Q: An arginine sits in a loop on the target, a bacterial RraA family protein, near a tyrosine and a short stretch of valines. What does a nanobody need to suit this surface?

The target sequence is MESKINLPAPLLPDSIIQRAKALGSALLADGMKDLGVENDGAMSRDINPVDIYMRVVGTAFTLETENGDNLPIHLSMKLLSEGYVMVIDGKGFSGAAYFGDLIARQARAVGAAAMIVDGCVRDRDELTEMGYPVFAAGFMQRGPVKKNPGRVNCPITCGGVRVNPGDLVVGDADGVTVVPREKIEEALAAAEKKDAYEVERREKIQAYTHAKVSGGKLFNLSPAWVDKQLVGLGIKL

The starting nanobody is DVQLQASGGGSVQAGGSLRLSCVASQNILTLFFIGWYRQVPGSQRERVALIQGNRISYAGSVEGRFTISRDNAKNSIYLQMNNLKPEDSAVYYCRANYFGDYWGQGTQVTVSS

Predicted complex (target, then binder):
């Protein structure tokens, strides 16, 4: 591929980061509905955290490489700072790892909030123990090559989702959701509305559970729309 | 690093109540999650209750009896434990995630028949 190295896009404001952190990947994917974004910004189900407790929210710093070549990752260390999330299109290559724990330790040291790769990583035990957020498509013990500078801070596709430098990236146990920078307010607002509804639903479920445990009177726990839809479908229970 | 201080353990009779507290060294709204785990000797730690954003979850064995809450002004979370059973006896740990896992010291809960 032809190489191109750009400076990172500006960081997202802390207020955006805190709102996204409170929501998580699933609520943000819900907030992306009807915004015309591929897959509601949800990366492929193959992109998973190395450990289920890993979490990330930050500003996209994009890389494009191929064939297990991690020279672009080494290049990026000179441009990274606090708050950026490395998003690496490795083309789903499974023949070698793009990085292991030493590269992840370097990324953390220079301030990168996480590394996300559409490709394989290694040193699973060490990555789990260090707790630094790494999301990958799998594990492979063969080491990378270091030949081509690739593309840094260009528009990419990662995990089947378009990622531009400066986009909002959110990752957790369910996977990674990417929100285009220009759609962040719309997505956050919609996700926060859905979150408020879910808070009310959880409170109702807790009240029902408490009543059941204490021998109290039970009530209809189903949302009202369920009963309406069953009537409309001619289903009597 | 996040530092966590758990307290409020003790001994009670079955059917009794206890309230555990955990104080964090930073604003709990900045954490990815925070909650309570417990461990019986010889067993792995198990999740009891967890707060992630506005989402609260409970282990099935305690749902309806235990309530997790937070006080952001005091950087604290609480676990109100009602209708305690002997099987609730364990060491209870506070756990938080902030670009890594952090554990508090345990506090012993003992429920007698």
């Amino acid at each position: 591929m032809e190489s191109k190295i750009n400076l990172p896009a500006p960081l997202l404001p802390d207020s955006i980061i805190q709102r996204a952190k409170a929501l998580g990947s699933a609520l943000l994917a819900d907030g992306m509905k009807d915004l015309g974004v591929e897959n509601d910004g949800a990366m492929s189900r193959d992109i998973n955290p190395v450990d289920i407790y890993m979490r990330v929210v930050g500003t996209a710093f994009t890389l494009e490489t191929e064939n297990g070549d991690n020279l672009p990752i080494h290049l990026s260390m000179k441009l990274l700072s606090e708050g950026y999330v490395m998003v690496i299109d490795g083309k789903g290559f499974s023949g070698a790892a793009y990085f292991g724990d030493l590269i992840a330790r370097q990324a953390r040291a220079v301030g990168a909030a996480a590394m996300i790769v559409d490709g394989c990583v290694r040193d699973r035990d060490e990555l789990t123990e260090m707790g630094y957020p790494v999301f990958a498509a799998g594990f492979m013990q063969r080491g990378p090559v270091k030949k081509n500078p690739g593309r840094v801070n260009c528009p990419i596709t990662c995990g089947g989702v378009r990622v531009n430098p400066g986009d909002l990236v959110v990752g957790d146990a369910d996977g990674v959701t990417v929100v285009p920078r220009e759609k962040i307010e719309e997505a956050l607002a919609a996700a926060e509305k859905k979150d408020a509804y879910e808070v009310e639903r959880r409170e109702k479920i807790q009240a029902y559970t408490h009543a059941k445990v204490s021998g109290g009177k039970l009530f209809n726990l189903s949302p009202a729309w369920v009963d309406k839809q069953l009537v409309g479908l001619g289903i009597k229970l | 690093d996040v530092q966590l201080q758990a307290s409020g353990g003790g001994s009670v009779q079955a059917g009794g109540s206890l309230r555990l507290s955990c104080v964090a060294s930073q604003n709990i709204l900045t954490l990815f999650f925070i909650g309570w785990y417990r461990q019986v000797p010889g067993s792995q730690r198990e999740r009891v209750a967890l707060i992630q954003g506005n989402r609260i979850s409970y282990a099935g064995s305690v749902e309806g009896r235990f309530t997790i809450s937070r006080d952001n002004a005091k950087n604290s979370i609480y676990l109100q434990m009602n209708n305690l059973k002997p099987e609730d006896s364990a060491v209870y740990y506070c756990r938080a995630n902030y670009f890594g896992d952090y554990w508090g010291q345990g506090t012993q809960v003992t429920v007698s028949s």

A: Every structure and every effect on binding described here is computed, not measured. The starting nanobody has no reliable predicted placement on the target. Each round mutates the template, meaning the best design so far. Numbering runs sequentially along each chain and follows no antibody scheme.

Q: What does F33W in CDR1 do?

A: It is computed to be unfavorable. The nanobody finds no dependable pose with either phenylalanine or the larger tryptophan, so there are no contacts to explain the difference.

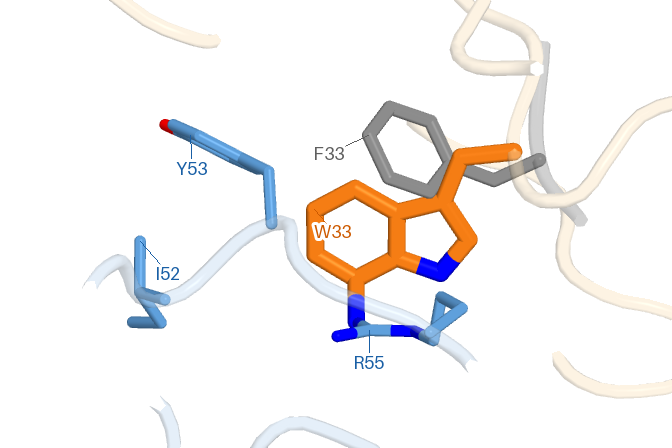
F33W near target Ile52, Tyr53 and Arg55, with the old side chain gray, the new one orange and target residues blue. Only one of the repeated predictions is pictured each time, with dashes for its possible hydrogen bonds; some don't hold up in repeat predictions, and the text doesn't count them.

Q: And D101H in CDR3?

A: It comes out behind in the prediction. Histidine removes a negative charge, but the placement stays uncertain and offers no structural explanation. The starting sequence remains the template.

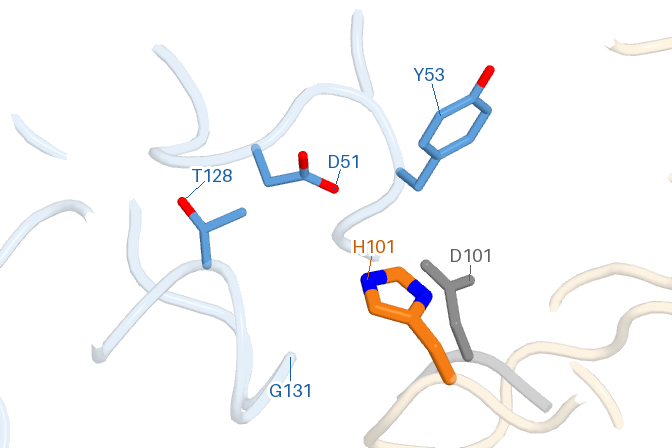
D101H with target Asp51, Tyr53, Thr128 and Gly131.

Q: What about Q52E in CDR2?

A: Computed binding goes up sharply. The nanobody now has a well-defined pose, in which its Glu52 lies against target Arg55 and forms a salt bridge. Glutamine and glutamate are nearly the same size, so the new negative charge probably anchors the complex. Q52E enters the template.

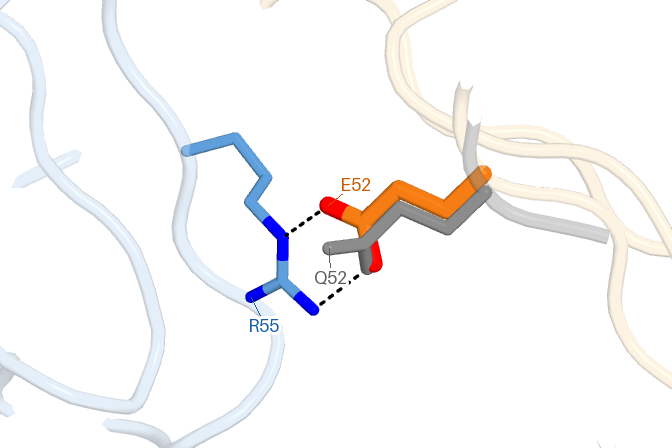
Q52E beside target Arg55.

Q: How do F32Y, F33E and R95A fare together?

A: They are expected to reduce affinity greatly. In the template, binder Phe32 nestles among target Lys21, Arg55, Val56 and Val57. Binder Phe33 rests on target Tyr53 and Arg55, and binder Arg95 also meets that tyrosine. The variant has no reliable pose. Lost packing is a plausible cause, but no single mutation can be blamed.

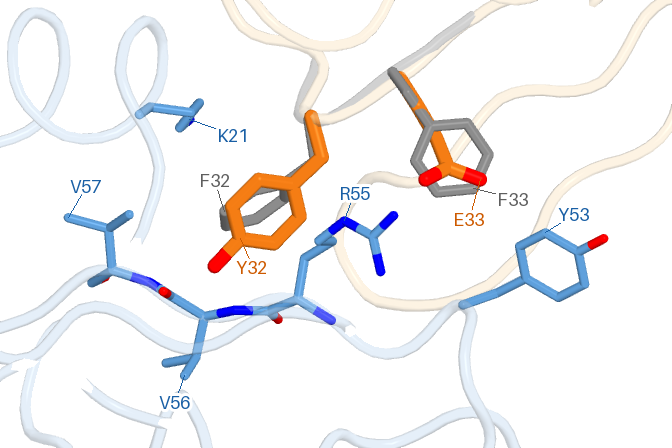
F32Y and F33E, laid onto the earlier pose, with target Lys21, Tyr53, Arg55, Val56 and Val57.

Q: And F32Y alone?

A: The predicted effect is negative. Tyrosine keeps the contacts with target Lys21, Arg55 and Val56, but trades packing against Val57 for a hydrogen bond to its backbone. That bond may not repay the cost of burying a hydroxyl and altering the ring's fit. The template keeps Phe32.

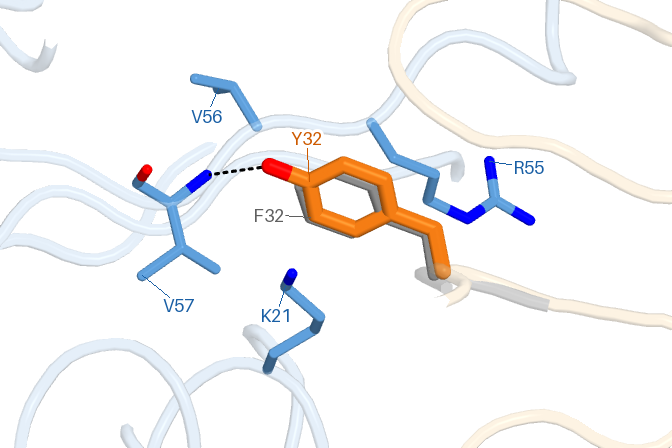
F32Y among target Lys21, Arg55, Val56 and Val57.

Q: What does the same substitution do in CDR3, as F99Y?

A: It is expected to enhance affinity. Binder Phe99 only grazes target Ala113, whereas Tyr99 sits against Val56 and Ala113 and hydrogen-bonds to the Val57 backbone. Here the bond comes with added packing, which may be why the two positions respond differently. F99Y is carried forward.

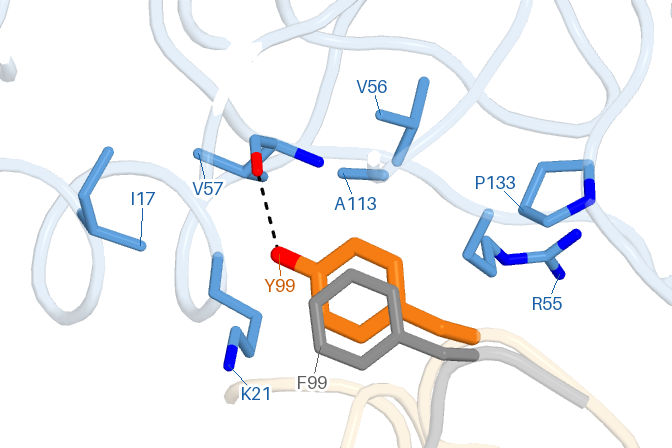
F99Y with target Ile17, Lys21, Arg55, Val56, Val57, Ala113 and Pro133.

Q: The binder has its own Arg55, in CDR2. What happens with R55M?

A: Computed binding goes down steeply. The binder's arginine hydrogen-bonds to the backbone of target Leu23 and lies against target Arg202, despite their like charges. With methionine, the pose becomes uncertain. Removing a repulsion might seem helpful, but a neutral, hydrophobic chain apparently cannot replace this basic one.

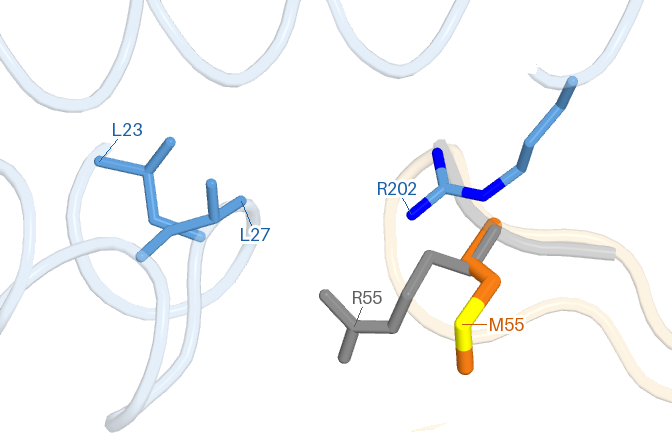
R55M, laid onto the earlier pose, with target Leu23, Leu27 and Arg202.

Q: What comes of combining L29Q, S57D and Y98D?

A: The trio comes out ahead in the prediction. Binder position 29 brushes target Gln18 before and after, and binder position 57 makes no lasting contact either way. Binder Asp98, however, turns a glancing contact with target Lys21 into a salt bridge. Elsewhere, binder Thr30 gains packing against target Gln18 and binder Tyr99 against target Val57, while binder Arg55 loses its bond to target Leu23. The salt bridge is a likely contributor, though this round cannot separate the mutations. All three join the template.

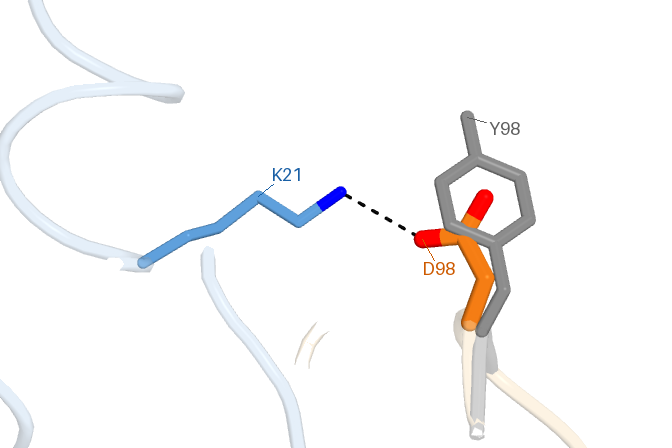
Y98D beside target Lys21.

Q: What about F32M, R95L and N97D together?

A: They are computed to be strongly unfavorable, and no dependable pose remains. The binder gives up its Phe32 ring, the Arg95 side chain that leans on target Tyr53, and the Asn97 amide that hydrogen-bonds to that tyrosine's backbone. Any of these losses could matter.

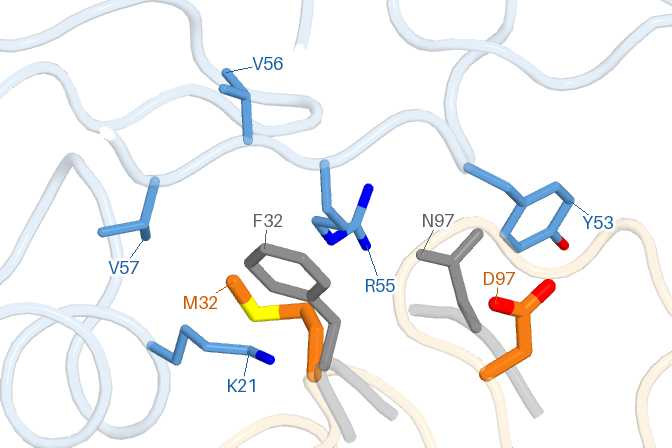
F32M and N97D, laid onto the earlier pose, with target Lys21, Tyr53, Arg55, Val56 and Val57.

Q: How does the reversal Y99F fare in this template?

A: It is expected to reduce affinity. Phenylalanine still touches target Val56, Val57 and Ala113, but loses the Val57 backbone hydrogen bond and the contact with Pro133. This supports the idea that the hydroxyl helps seat the ring, and binder Tyr99 stays.

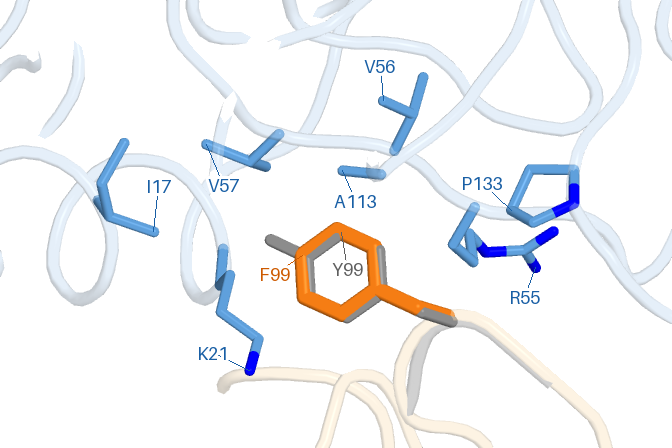
Y99F with target Ile17, Lys21, Arg55, Val56, Val57, Ala113 and Pro133.

Q: And N97Q in CDR3?

A: It comes out far behind in the prediction. Glutamine still hydrogen-bonds to the backbone of target Tyr53, but the pose shifts. Binder Thr30 loses its packing against target Gln18, as does binder Tyr99 against target Val57. Accommodating one extra methylene seems to displace the rest of the interface.

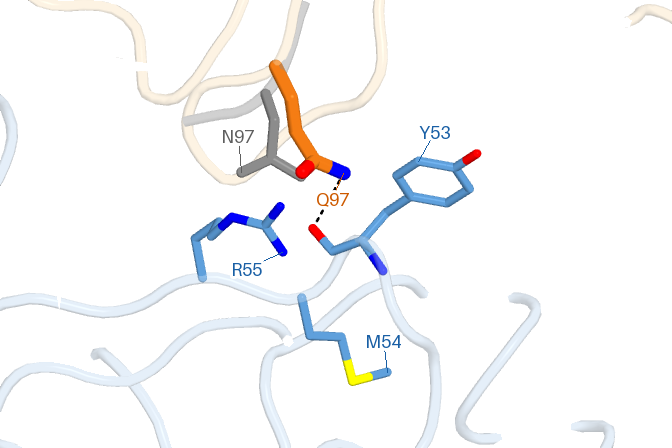
N97Q with target Tyr53, Met54 and Arg55.

Q: What does D98Y do by itself?

A: The predicted effect is negative. The salt bridge to target Lys21 gives way to a faint touch, and the same packing against target Gln18 and Val57 is lost. Binder Asp101 also ends up near the like-charged target Asp51. Because the binder's Gln29 and Asp57 are unchanged, this round isolates a predicted benefit from Asp98, which is retained.

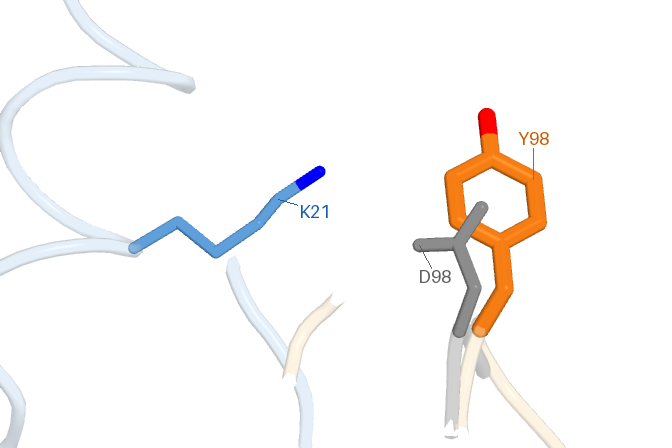
D98Y beside target Lys21.

Q: How about T30Y in CDR1?

A: Computed binding is essentially unchanged. Both residues rest against target Gln18 and hydrogen-bond to target Lys21 through their own backbone. A main-chain bond needs no particular side chain, which may explain the tolerance. The template keeps Thr30.

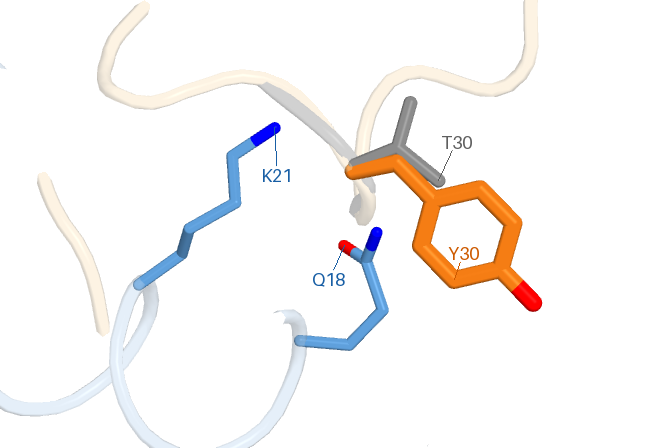
T30Y with target Gln18 and Lys21.

Q: What happens with F32Q, R55Q and R95I?

A: The predicted effect is strongly negative, and the placement becomes unreliable. The mutations replace the ring beside the target's valines, the arginine against target Arg202 and the arginine against target Tyr53. Their separate shares of the loss are unknown.

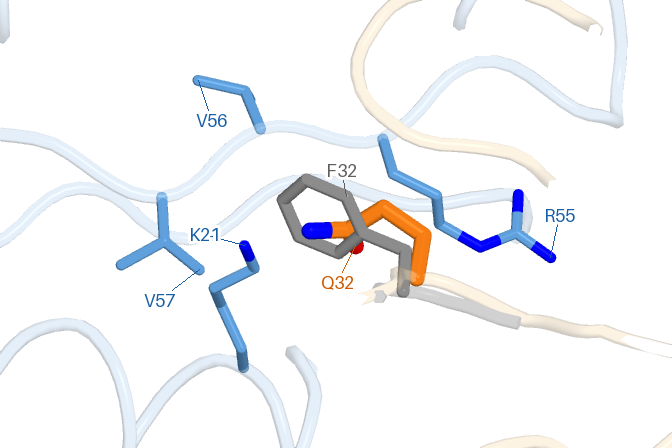
F32Q, laid onto the earlier pose, with target Lys21, Arg55, Val56 and Val57.

Q: And R55K in the binder?

A: It comes out about level in the prediction. Lysine, like arginine, lies against target Arg202 with like charges close together. Set beside the methionine result, this suggests that a long, positive side chain suits the position, although the contacts do not explain why. The template keeps its arginine.

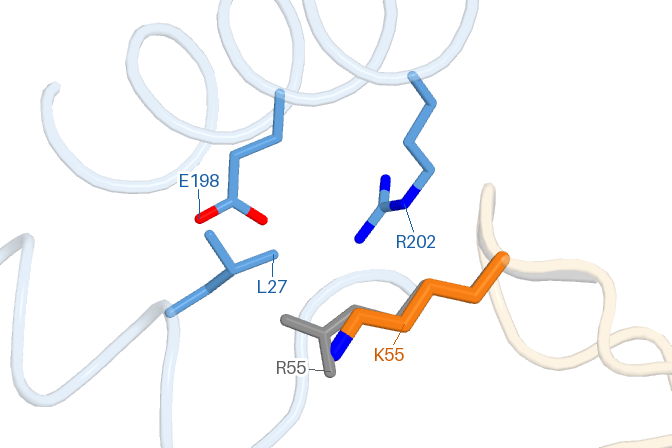
R55K with target Leu27, Glu198 and Arg202.

Q: Which design is best overall?

A: It is the template carrying L29Q, Q52E, S57D, Y98D and F99Y. Its predicted binding is far better than the start's, and its interface is modelled with confidence.

Its sequence is DVQLQASGGGSVQAGGSLRLSCVASQNIQTLFFIGWYRQVPGSQRERVALIEGNRIDYAGSVEGRFTISRDNAKNSIYLQMNNLKPEDSAVYYCRANDYGDYWGQGTQVTVSS

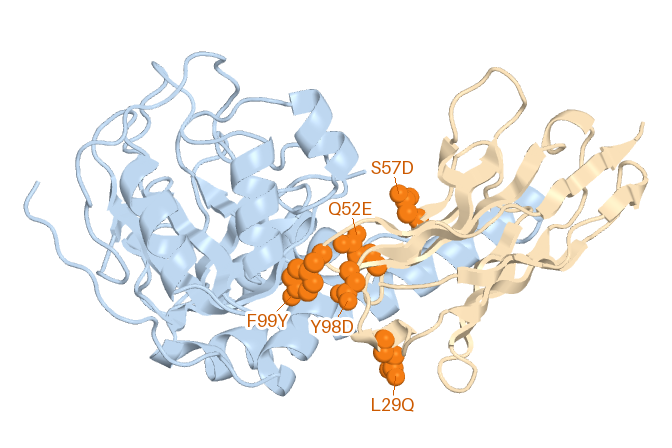
The whole final complex, with the target pale blue, the binder pale orange and side chains that differ from the start as orange spheres.

Q: So what does this target want from a binder?

A: The predictions favor acidic partners for two of the target's basic residues: binder Glu52 for Arg55, and binder Asp98 for Lys21. They also favor aromatic rings against target Val56 and Val57, with phenylalanine at binder position 32 and tyrosine at 99. Around target Tyr53, binder Phe33 and Arg95 supply packing, while the short amide of Asn97 reaches its backbone.

In CDR2, binder Asn54 hydrogen-bonds to target Asp195 and touches target Val199, though no round tests it. Binder position 55 accepts arginine or lysine, and position 30 accepts threonine or tyrosine.

The predictions argue against adding a hydroxyl at binder position 32, lengthening the amide at 97, placing methionine at 55, or replacing several packing residues at once. They favor a hydrogen bond when the packing around it is preserved.